# Side-chain changes in a minibinder against a RelE/ParE family toxin

The target was a type II toxin-antitoxin system RelE/ParE family toxin from Flavobacteriales.

Target sequence: MDEVKIIWTNIAIAQRNKVFDYWNDRNKSTTYSKKINIAIYEKIDILKTNPLAGNCGDLKPFRILYLGNFSLVYRYSESVIYIIAFWDNRQNPSKLKKTLGL

Starting binder sequence: QKFWFDLTPEEQEELQSEMVRENLEAARRLAKSGDEDDRAFARFLLRQFRKDPEARERRLRYLRRLQ

Co-folded model of the target and the binder:
Amino acid sequence: MDEVKIIWTNIAIAQRNKVFDYWNDRNKSTTYSKKINIAIYEKIDILKTNPLAGNCGDLKPFRILYLGNFSLVYRYSESVIYIIAFWDNRQNPSKLKKTLGL
Amino acid sequence: QKFWFDLTPEEQEELQSEMVRENLEAARRLAKSGDEDDRAFARFLLRQFRKDPEARERRLRYLRRLQ
């Protein structure tokens, strides 16, 4: 299972980086963004050994893992995990489905 | 070990360019799949480059390098 590849979509990277930029500027410190990034790596490590850990719910074909105030939305296929969204859970939940084209 | 926000603008651009390459190569592979869900996901990956001007520009730069 150490051969599972992680690919971030352009949308997911933009969402993550926007969150980092927002909190770094608001806090005048990178401390919170570093905590977020560490939590992201921890969840990705879980997915590398258990790619089906995330819930599907009404997000099929995508799955979701929660990490505090944020979520990782991903798709697993043929040993590749595609991180397709990094979502701020304070937003309207219906906006997530619209962003995913669901 | 390096965080995104500790990178220079040049390093950030290199990382974003690599991401575009990976996404486009993945979309090309998925488009050829016999599985319709994979082909639909290829189309999902490509849609991201139509709606974001910065992503579209990076795709165009990548495609020019292939020529």

All structures and effects on binding described here were predicted by computer, and none was measured.

## M19V

M19V gave a better predicted binder and became the parent sequence. In the binder's first helix, Val19 lay against target Asn10 and Ile13, as methionine had. Binder Asn23 added a hydrogen bond to the target's Asn10 backbone and, with binder Leu45, met target Thr9. The shorter side chain may have let the helices settle closer.

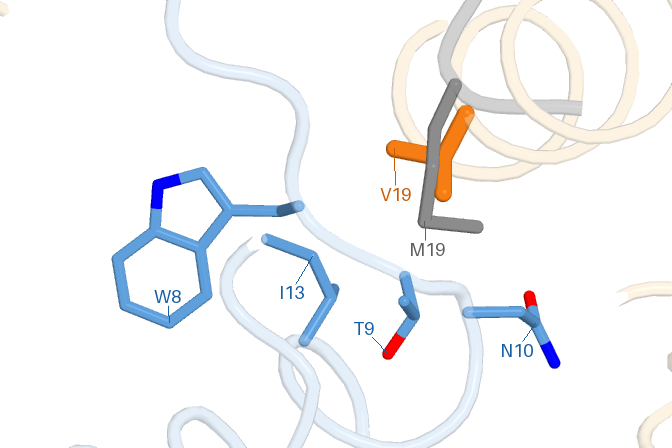
M19V, with the old side chain in gray, the new in orange, and target Trp8, Thr9, Asn10 and Ile13 in blue. Each close-up shows one of several predicted models, with close polar atoms joined by dashes; the discussion ignores those that don't recur across predictions.

## N23H

N23H caused a large predicted loss. Binder Asn23 had hydrogen-bonded to the backbone of target Trp8 and Asn10, whereas histidine only rested on Thr9. Binder Gln48 also lost hold of target Asn10. The ring probably could not reproduce the amide's bonding geometry.

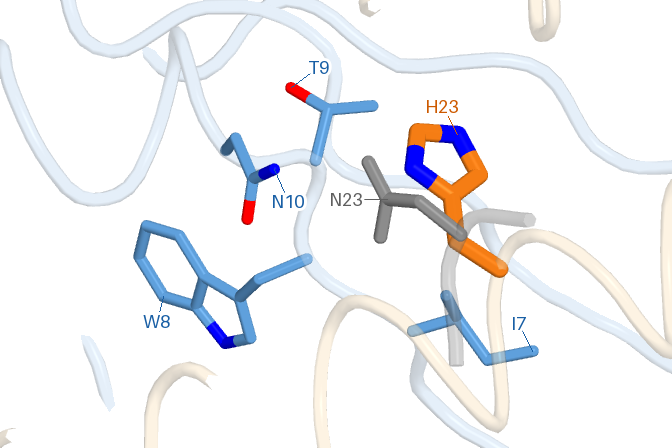
N23H beside target Trp8, Thr9 and Asn10.

## N23T + Q48E

N23T + Q48E was a much poorer predicted binder. Binder Thr23, perhaps too short, only grazed the target. In the second helix, Glu48 still touched target Ile11 but lost glutamine's hydrogen bonds to the Asn10 and Ile11 backbone. A carboxylate cannot donate such bonds as an amide can, although either change could have caused the loss.

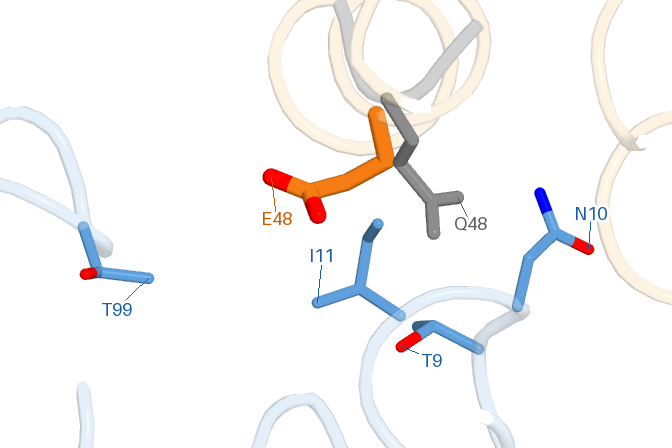
Q48E near target Thr9, Asn10 and Ile11.

## W4Y + F41M

W4Y + F41M left predicted binding about the same, and was not kept. In the binder's N-terminal loop, Tyr4 preserved tryptophan's contacts with target Asn17 and Phe20 and hydrogen-bonded to Asp21. In the second helix, Met41 retained target Tyr82 and Ile84 but gave up Phe62 and Arg75. Both changes may have been tolerated, or they may have offset each other.

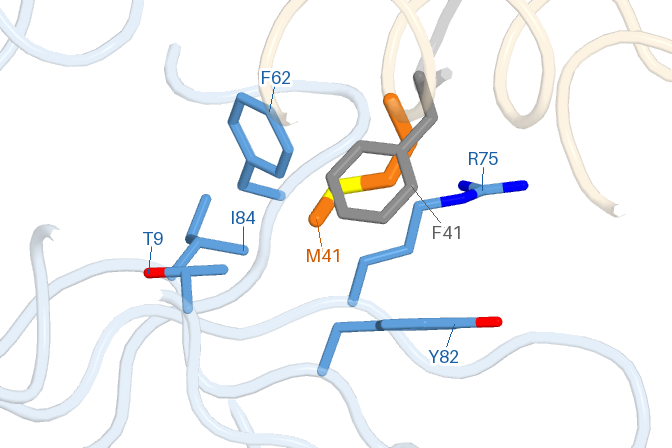
F41M among target Phe62, Arg75, Tyr82 and Ile84.

## L45F

L45F produced a predicted loss. Binder Leu45 had sat on target Thr9, and phenylalanine reached Tyr82 as well, while distant binder Trp4 slipped off target Phe20. The larger ring may have shifted how the binder sat.

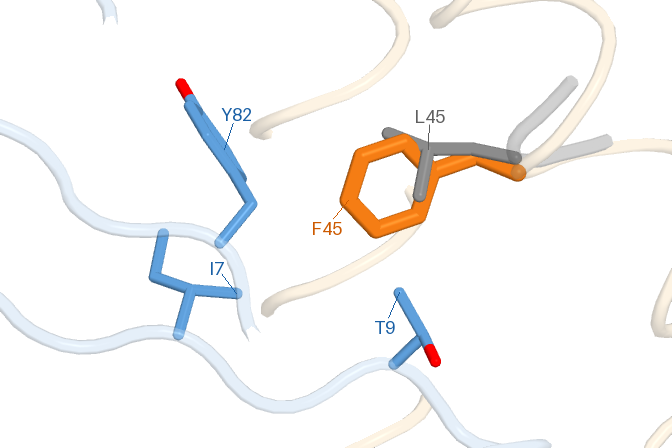
L45F beside target Thr9 and Tyr82.

## D37W

D37W made little predicted difference and was dropped. In the binder's second helix, a backbone hydrogen bond to target Arg75 gave way to contact between tryptophan and target Pro61. Tolerance of so different a side chain suggested a permissive position.

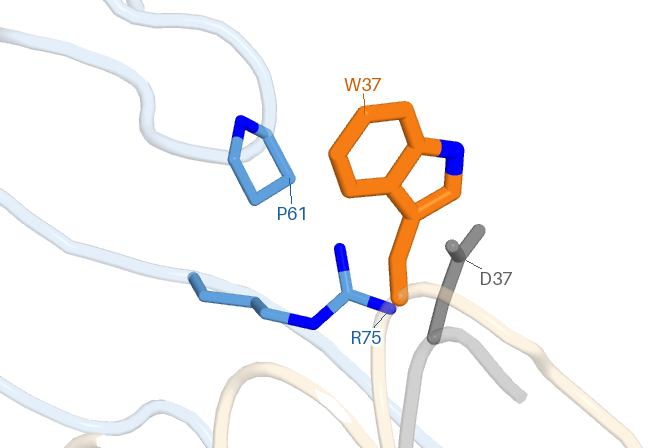
D37W near target Pro61 and Arg75.

## W4H + V19L

W4H + V19L was predicted to bind about as well as the parent sequence, which was retained. Binder His4 kept tryptophan's packing on target Asn17 and Phe20 and added hydrogen bonds to Asn17 and Asp21. Binder Leu19 covered target Asn10 and Ile13, as valine had. The added polar contacts brought the pair no net benefit.

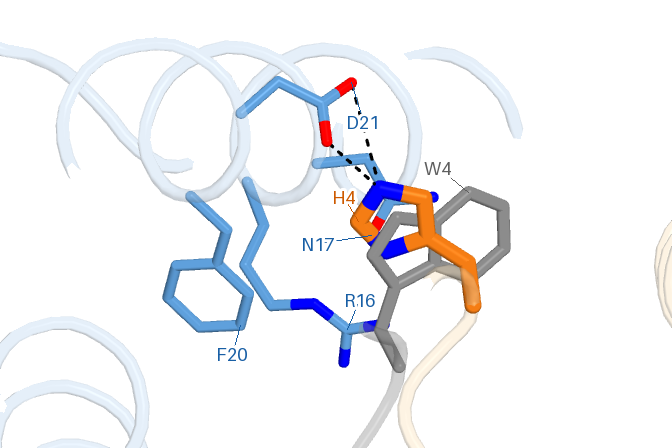
W4H beside target Asn17, Phe20 and Asp21.

## F5W + F41L

F5W + F41L yielded a predicted gain and became the new parent sequence. Binder Trp5 kept phenylalanine's contacts with target Phe20, Thr30, Ser33 and Lys34, and its larger ring reached Asn24. Binder Leu41 left target Phe62 but stayed against Arg75, Tyr82 and Ile84. Broader coverage by tryptophan may have helped, but neither change was tested alone.

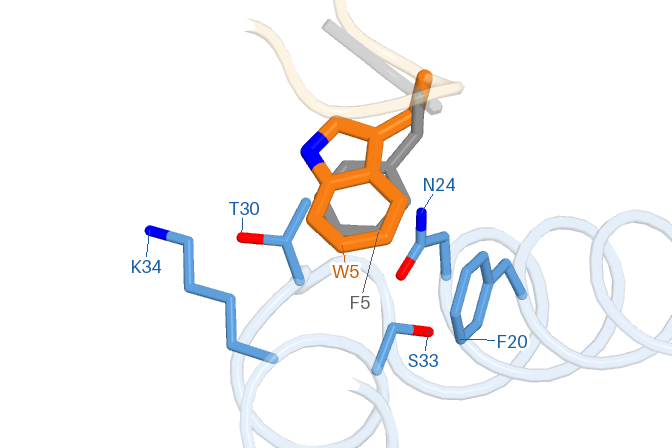
F5W among target Phe20, Asn24, Thr30, Ser33 and Lys34.

## L41D + R47H

L41D + R47H led to a large predicted loss. Binder Asp41 formed a salt bridge with target Arg75 and a hydrogen bond to Ser77, but abandoned leucine's packing on Tyr82 and Ile84. Binder position 47 merely brushed target Gly101 before and after. Placing a charge on a hydrophobic patch was the likelier cause.

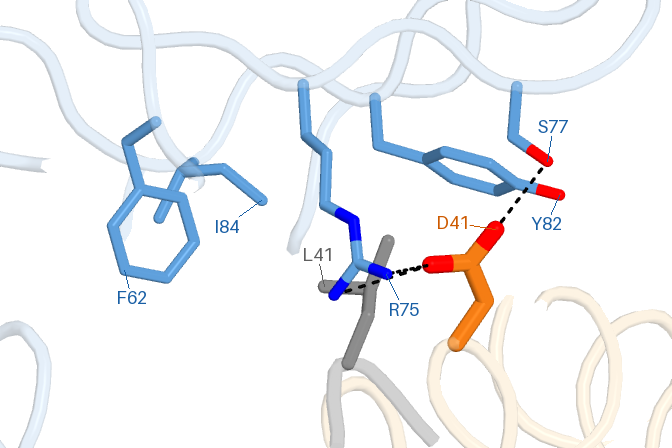
L41D among target Arg75, Ser77, Tyr82 and Ile84.

## K51T

K51T was neutral in the prediction and was not adopted. Neither lysine nor threonine at this binder loop position held a lasting contact with the target.

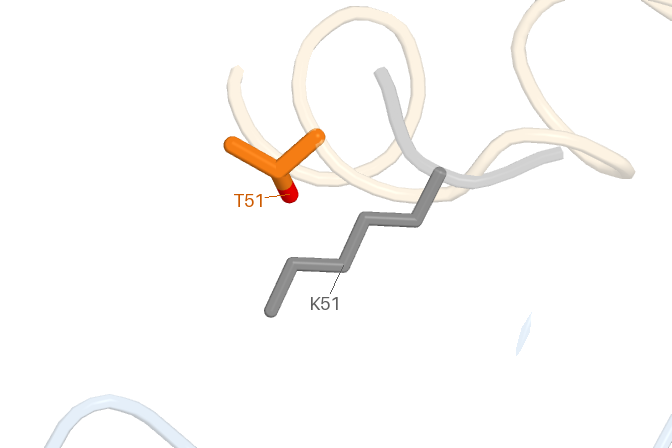
K51T, with no target residue close enough to draw.

## A26I + L41N

A26I + L41N was a far poorer predicted binder. In the binder's first helix, Ile26 pressed on target Ile7, which alanine had only skimmed, while binder Glu22 lost its contact with Ile7 and its salt bridge to target Lys5. Binder Asn41 hydrogen-bonded to target Arg75 and Ser77 and kept Tyr82, but lost Ile84. Crowding at position 26 and polarity at 41 were both possible causes.

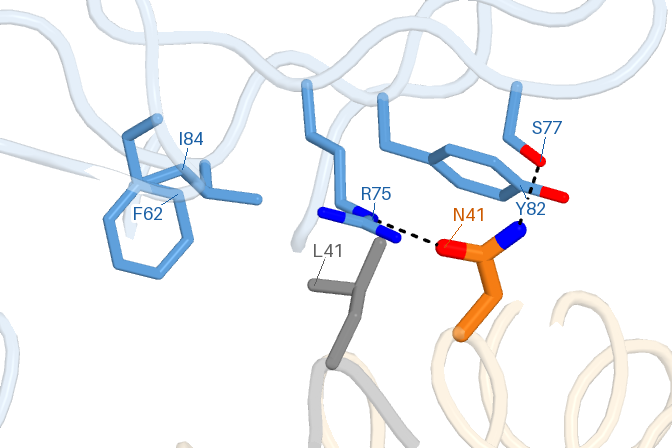
L41N near target Arg75, Ser77, Tyr82 and Ile84.

## F49N + A55V

F49N + A55V brought a large predicted loss. Binder Phe49 had packed against target Asn10, which asparagine scarcely reached, and binder Val55 lacked even alanine's faint contact there. Binder Gln48 and Asp52 also lost contacts with that residue. The ring may have organized this region, though its role was not isolated.

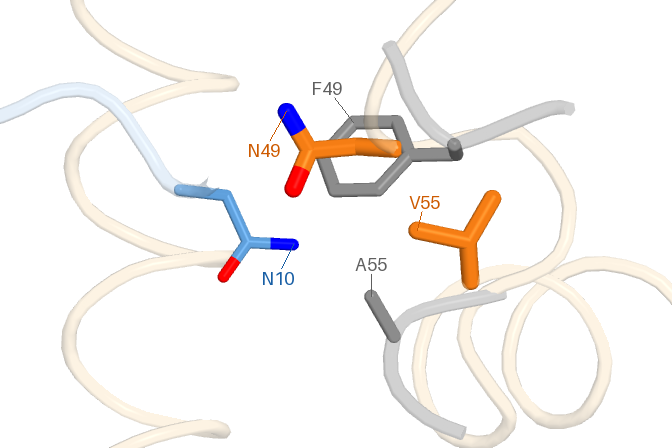
F49N + A55V around target Asn10.

## T8S

T8S left the prediction essentially unchanged and was set aside. This binder loop position made no stable target contact with either small hydroxyl side chain.

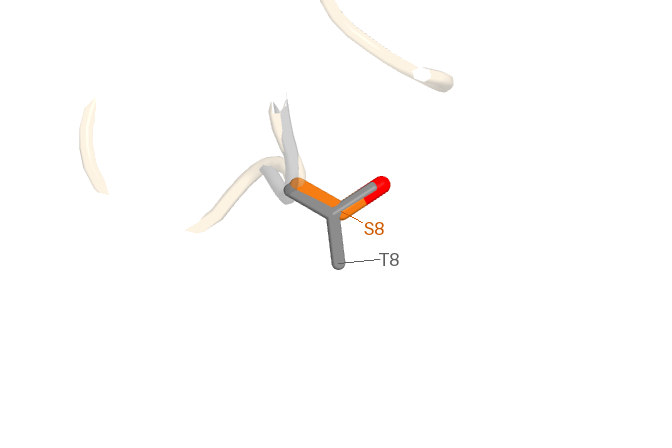
T8S, with no target residue near enough to show.

## L41N

L41N alone gave a much poorer predicted binder. Binder Asn41 touched and hydrogen-bonded to target Arg75 but lost leucine's contacts with Tyr82 and Ile84. This change could therefore account for the earlier loss with A26I + L41N, leaving the effect of A26I unresolved. Polar bonds evidently could not replace hydrophobic cover here.

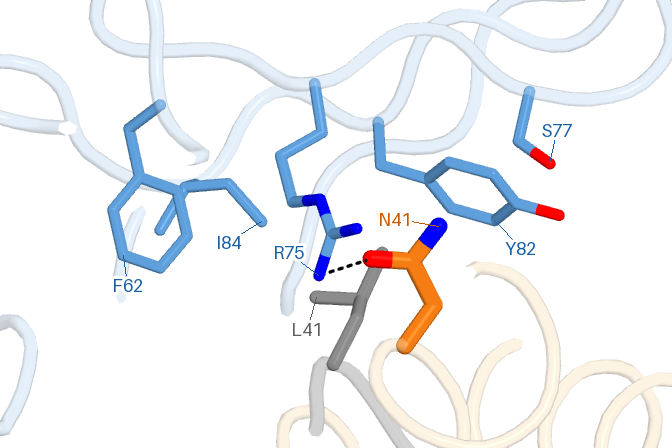
L41N alone, beside target Arg75, Tyr82 and Ile84.

## L45F + D52E

L45F + D52E resulted in a large predicted loss. Binder Phe45 again added target Tyr82 to its Thr9 contact, while in the loop after the second helix, Glu52 lost aspartate's hydrogen bond to target Asn10. The longer acid may have compounded the cost of L45F, although that change had been tested alone on an earlier parent sequence.

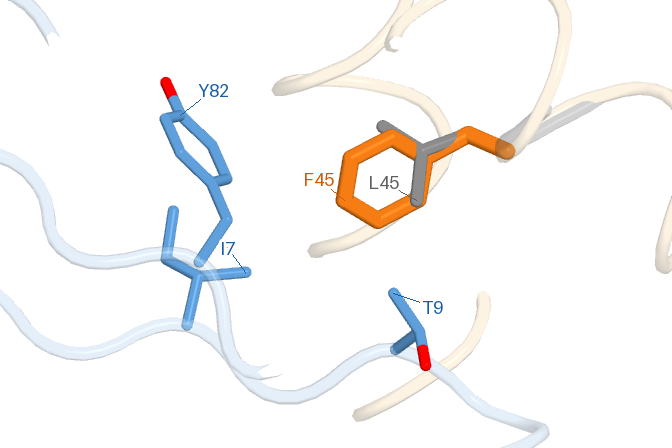
L45F near target Thr9 and Tyr82.

## D38Q

D38Q made a poorer predicted binder. In the binder's second helix, Asp38 had formed a salt bridge with target Arg75 and a hydrogen bond to Ser77, despite lying near the like-charged Glu78. Glutamine hydrogen-bonded to Glu78 instead, and binder Asp35 also lost its salt bridge to Arg75. Pairing with the arginine seemed to matter more than relieving the repulsion.

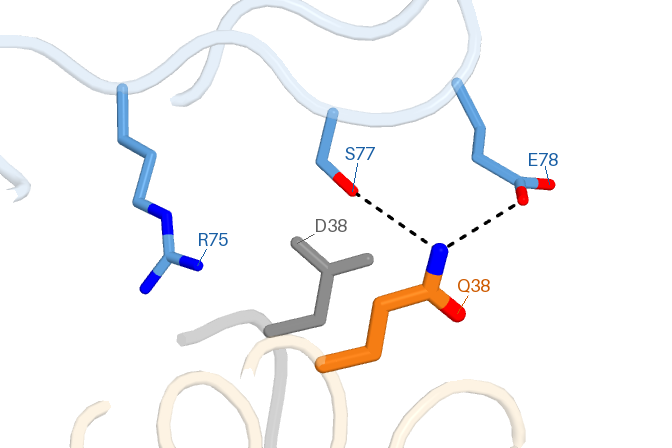
D38Q beside target Arg75, Ser77 and Glu78.

## R47K

R47K had no clear predicted effect, so the parent sequence stood. Binder Lys47 preserved the positive charge and lost only arginine's marginal contact with target Gly101.

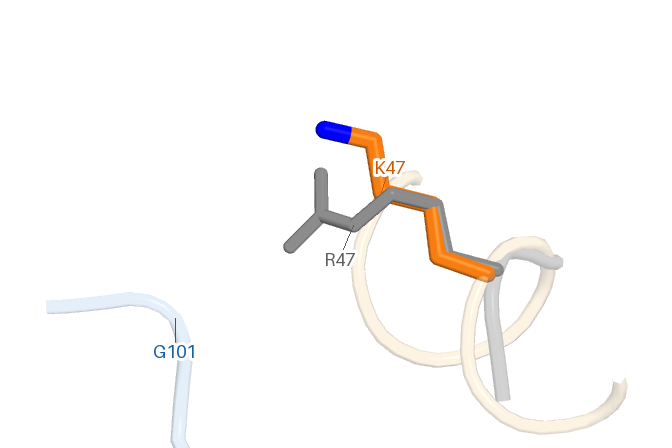
R47K near target Gly101.

## R29K

R29K was likewise neutral in the prediction and was not kept. In the binder's first helix, arginine had grazed target Ile7 and Tyr82, and lysine grazed Glu78. Neither appeared to contribute much.

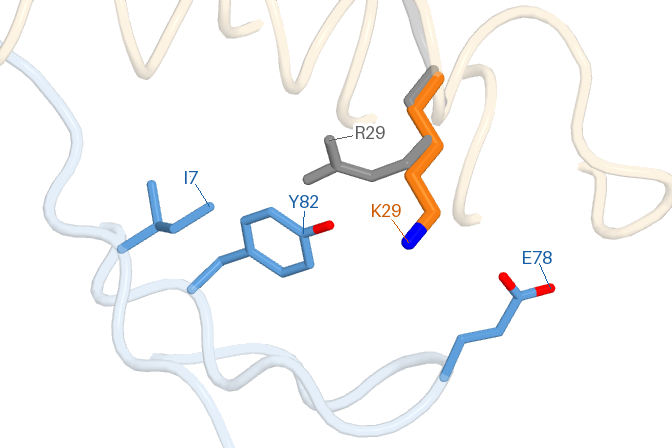
R29K near target Ile7, Glu78 and Tyr82.

## Q16L

Q16L gave a predicted gain and was carried forward. In the binder's first helix, glutamine had made no persistent target contact, and leucine only brushed target Ile13 and Asn17. Such light contact did not readily explain the gain, though leucine may have stabilized the helix.

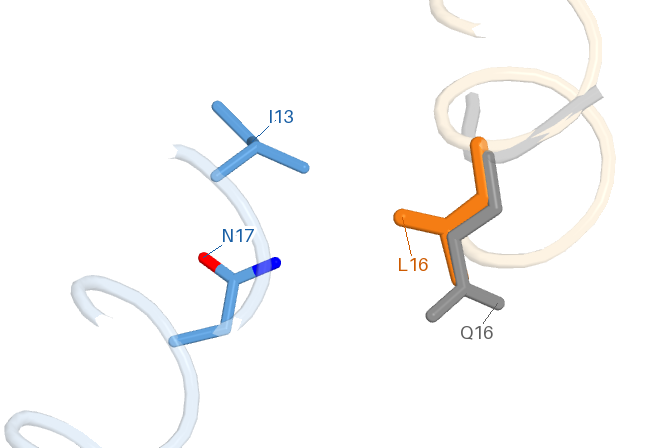
Q16L near target Ile13 and Asn17.

## The final design and the target's preferences

The best design combined F5W + Q16L + M19V + F41L. It was a far better predicted binder than the starting sequence, and its interface was modelled with confidence.

Final binder sequence: QKFWWDLTPEEQEELLSEVVRENLEAARRLAKSGDEDDRALARFLLRQFRKDPEARERRLRYLRRLQ

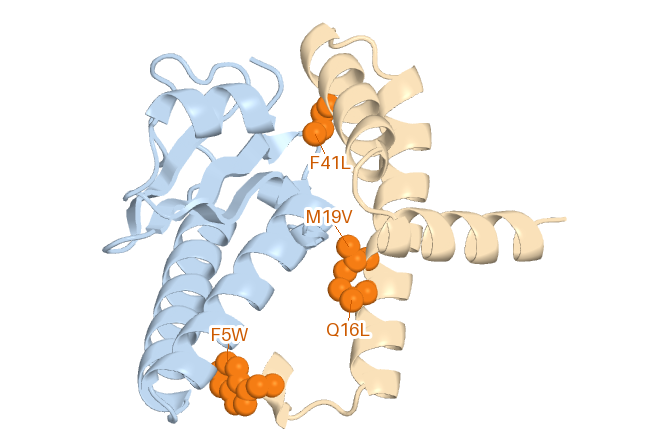
The final complex, with the target in pale blue, the binder in pale orange and side chains that differ from the start as orange spheres.

The predictions favored a binder that engaged three regions of the target. Around target Phe20 and Lys34, the binder's N-terminal loop supplied aromatic side chains. Position 4 accepted several rings in paired changes, and tryptophan at 5 was favored together with leucine at 41.

Along target Trp8 to Ile13, the predictions favored precise hydrogen bonding, most clearly from binder Asn23 and probably also from Gln48 and Asp52. Nonpolar binder residues surrounded these bonds: Val19, Phe44, Leu45 and Phe49, with Leu16 at the margin.

On the target's sheet, the predictions favored a hydrophobic side chain at binder position 41 to cover Tyr82 and Ile84, with an aspartate at 38 to pair with Arg75. The changes tried at binder positions 8, 29, 37, 47 and 51 mattered little on their own.

The predictions disfavored polar or charged residues at binder position 41, replacement of Asn23, removal of the charge at 38 and an aromatic ring at 45. Added hydrogen bonds or salt bridges did not compensate when hydrophobic packing on target Tyr82 and Ile84 was lost.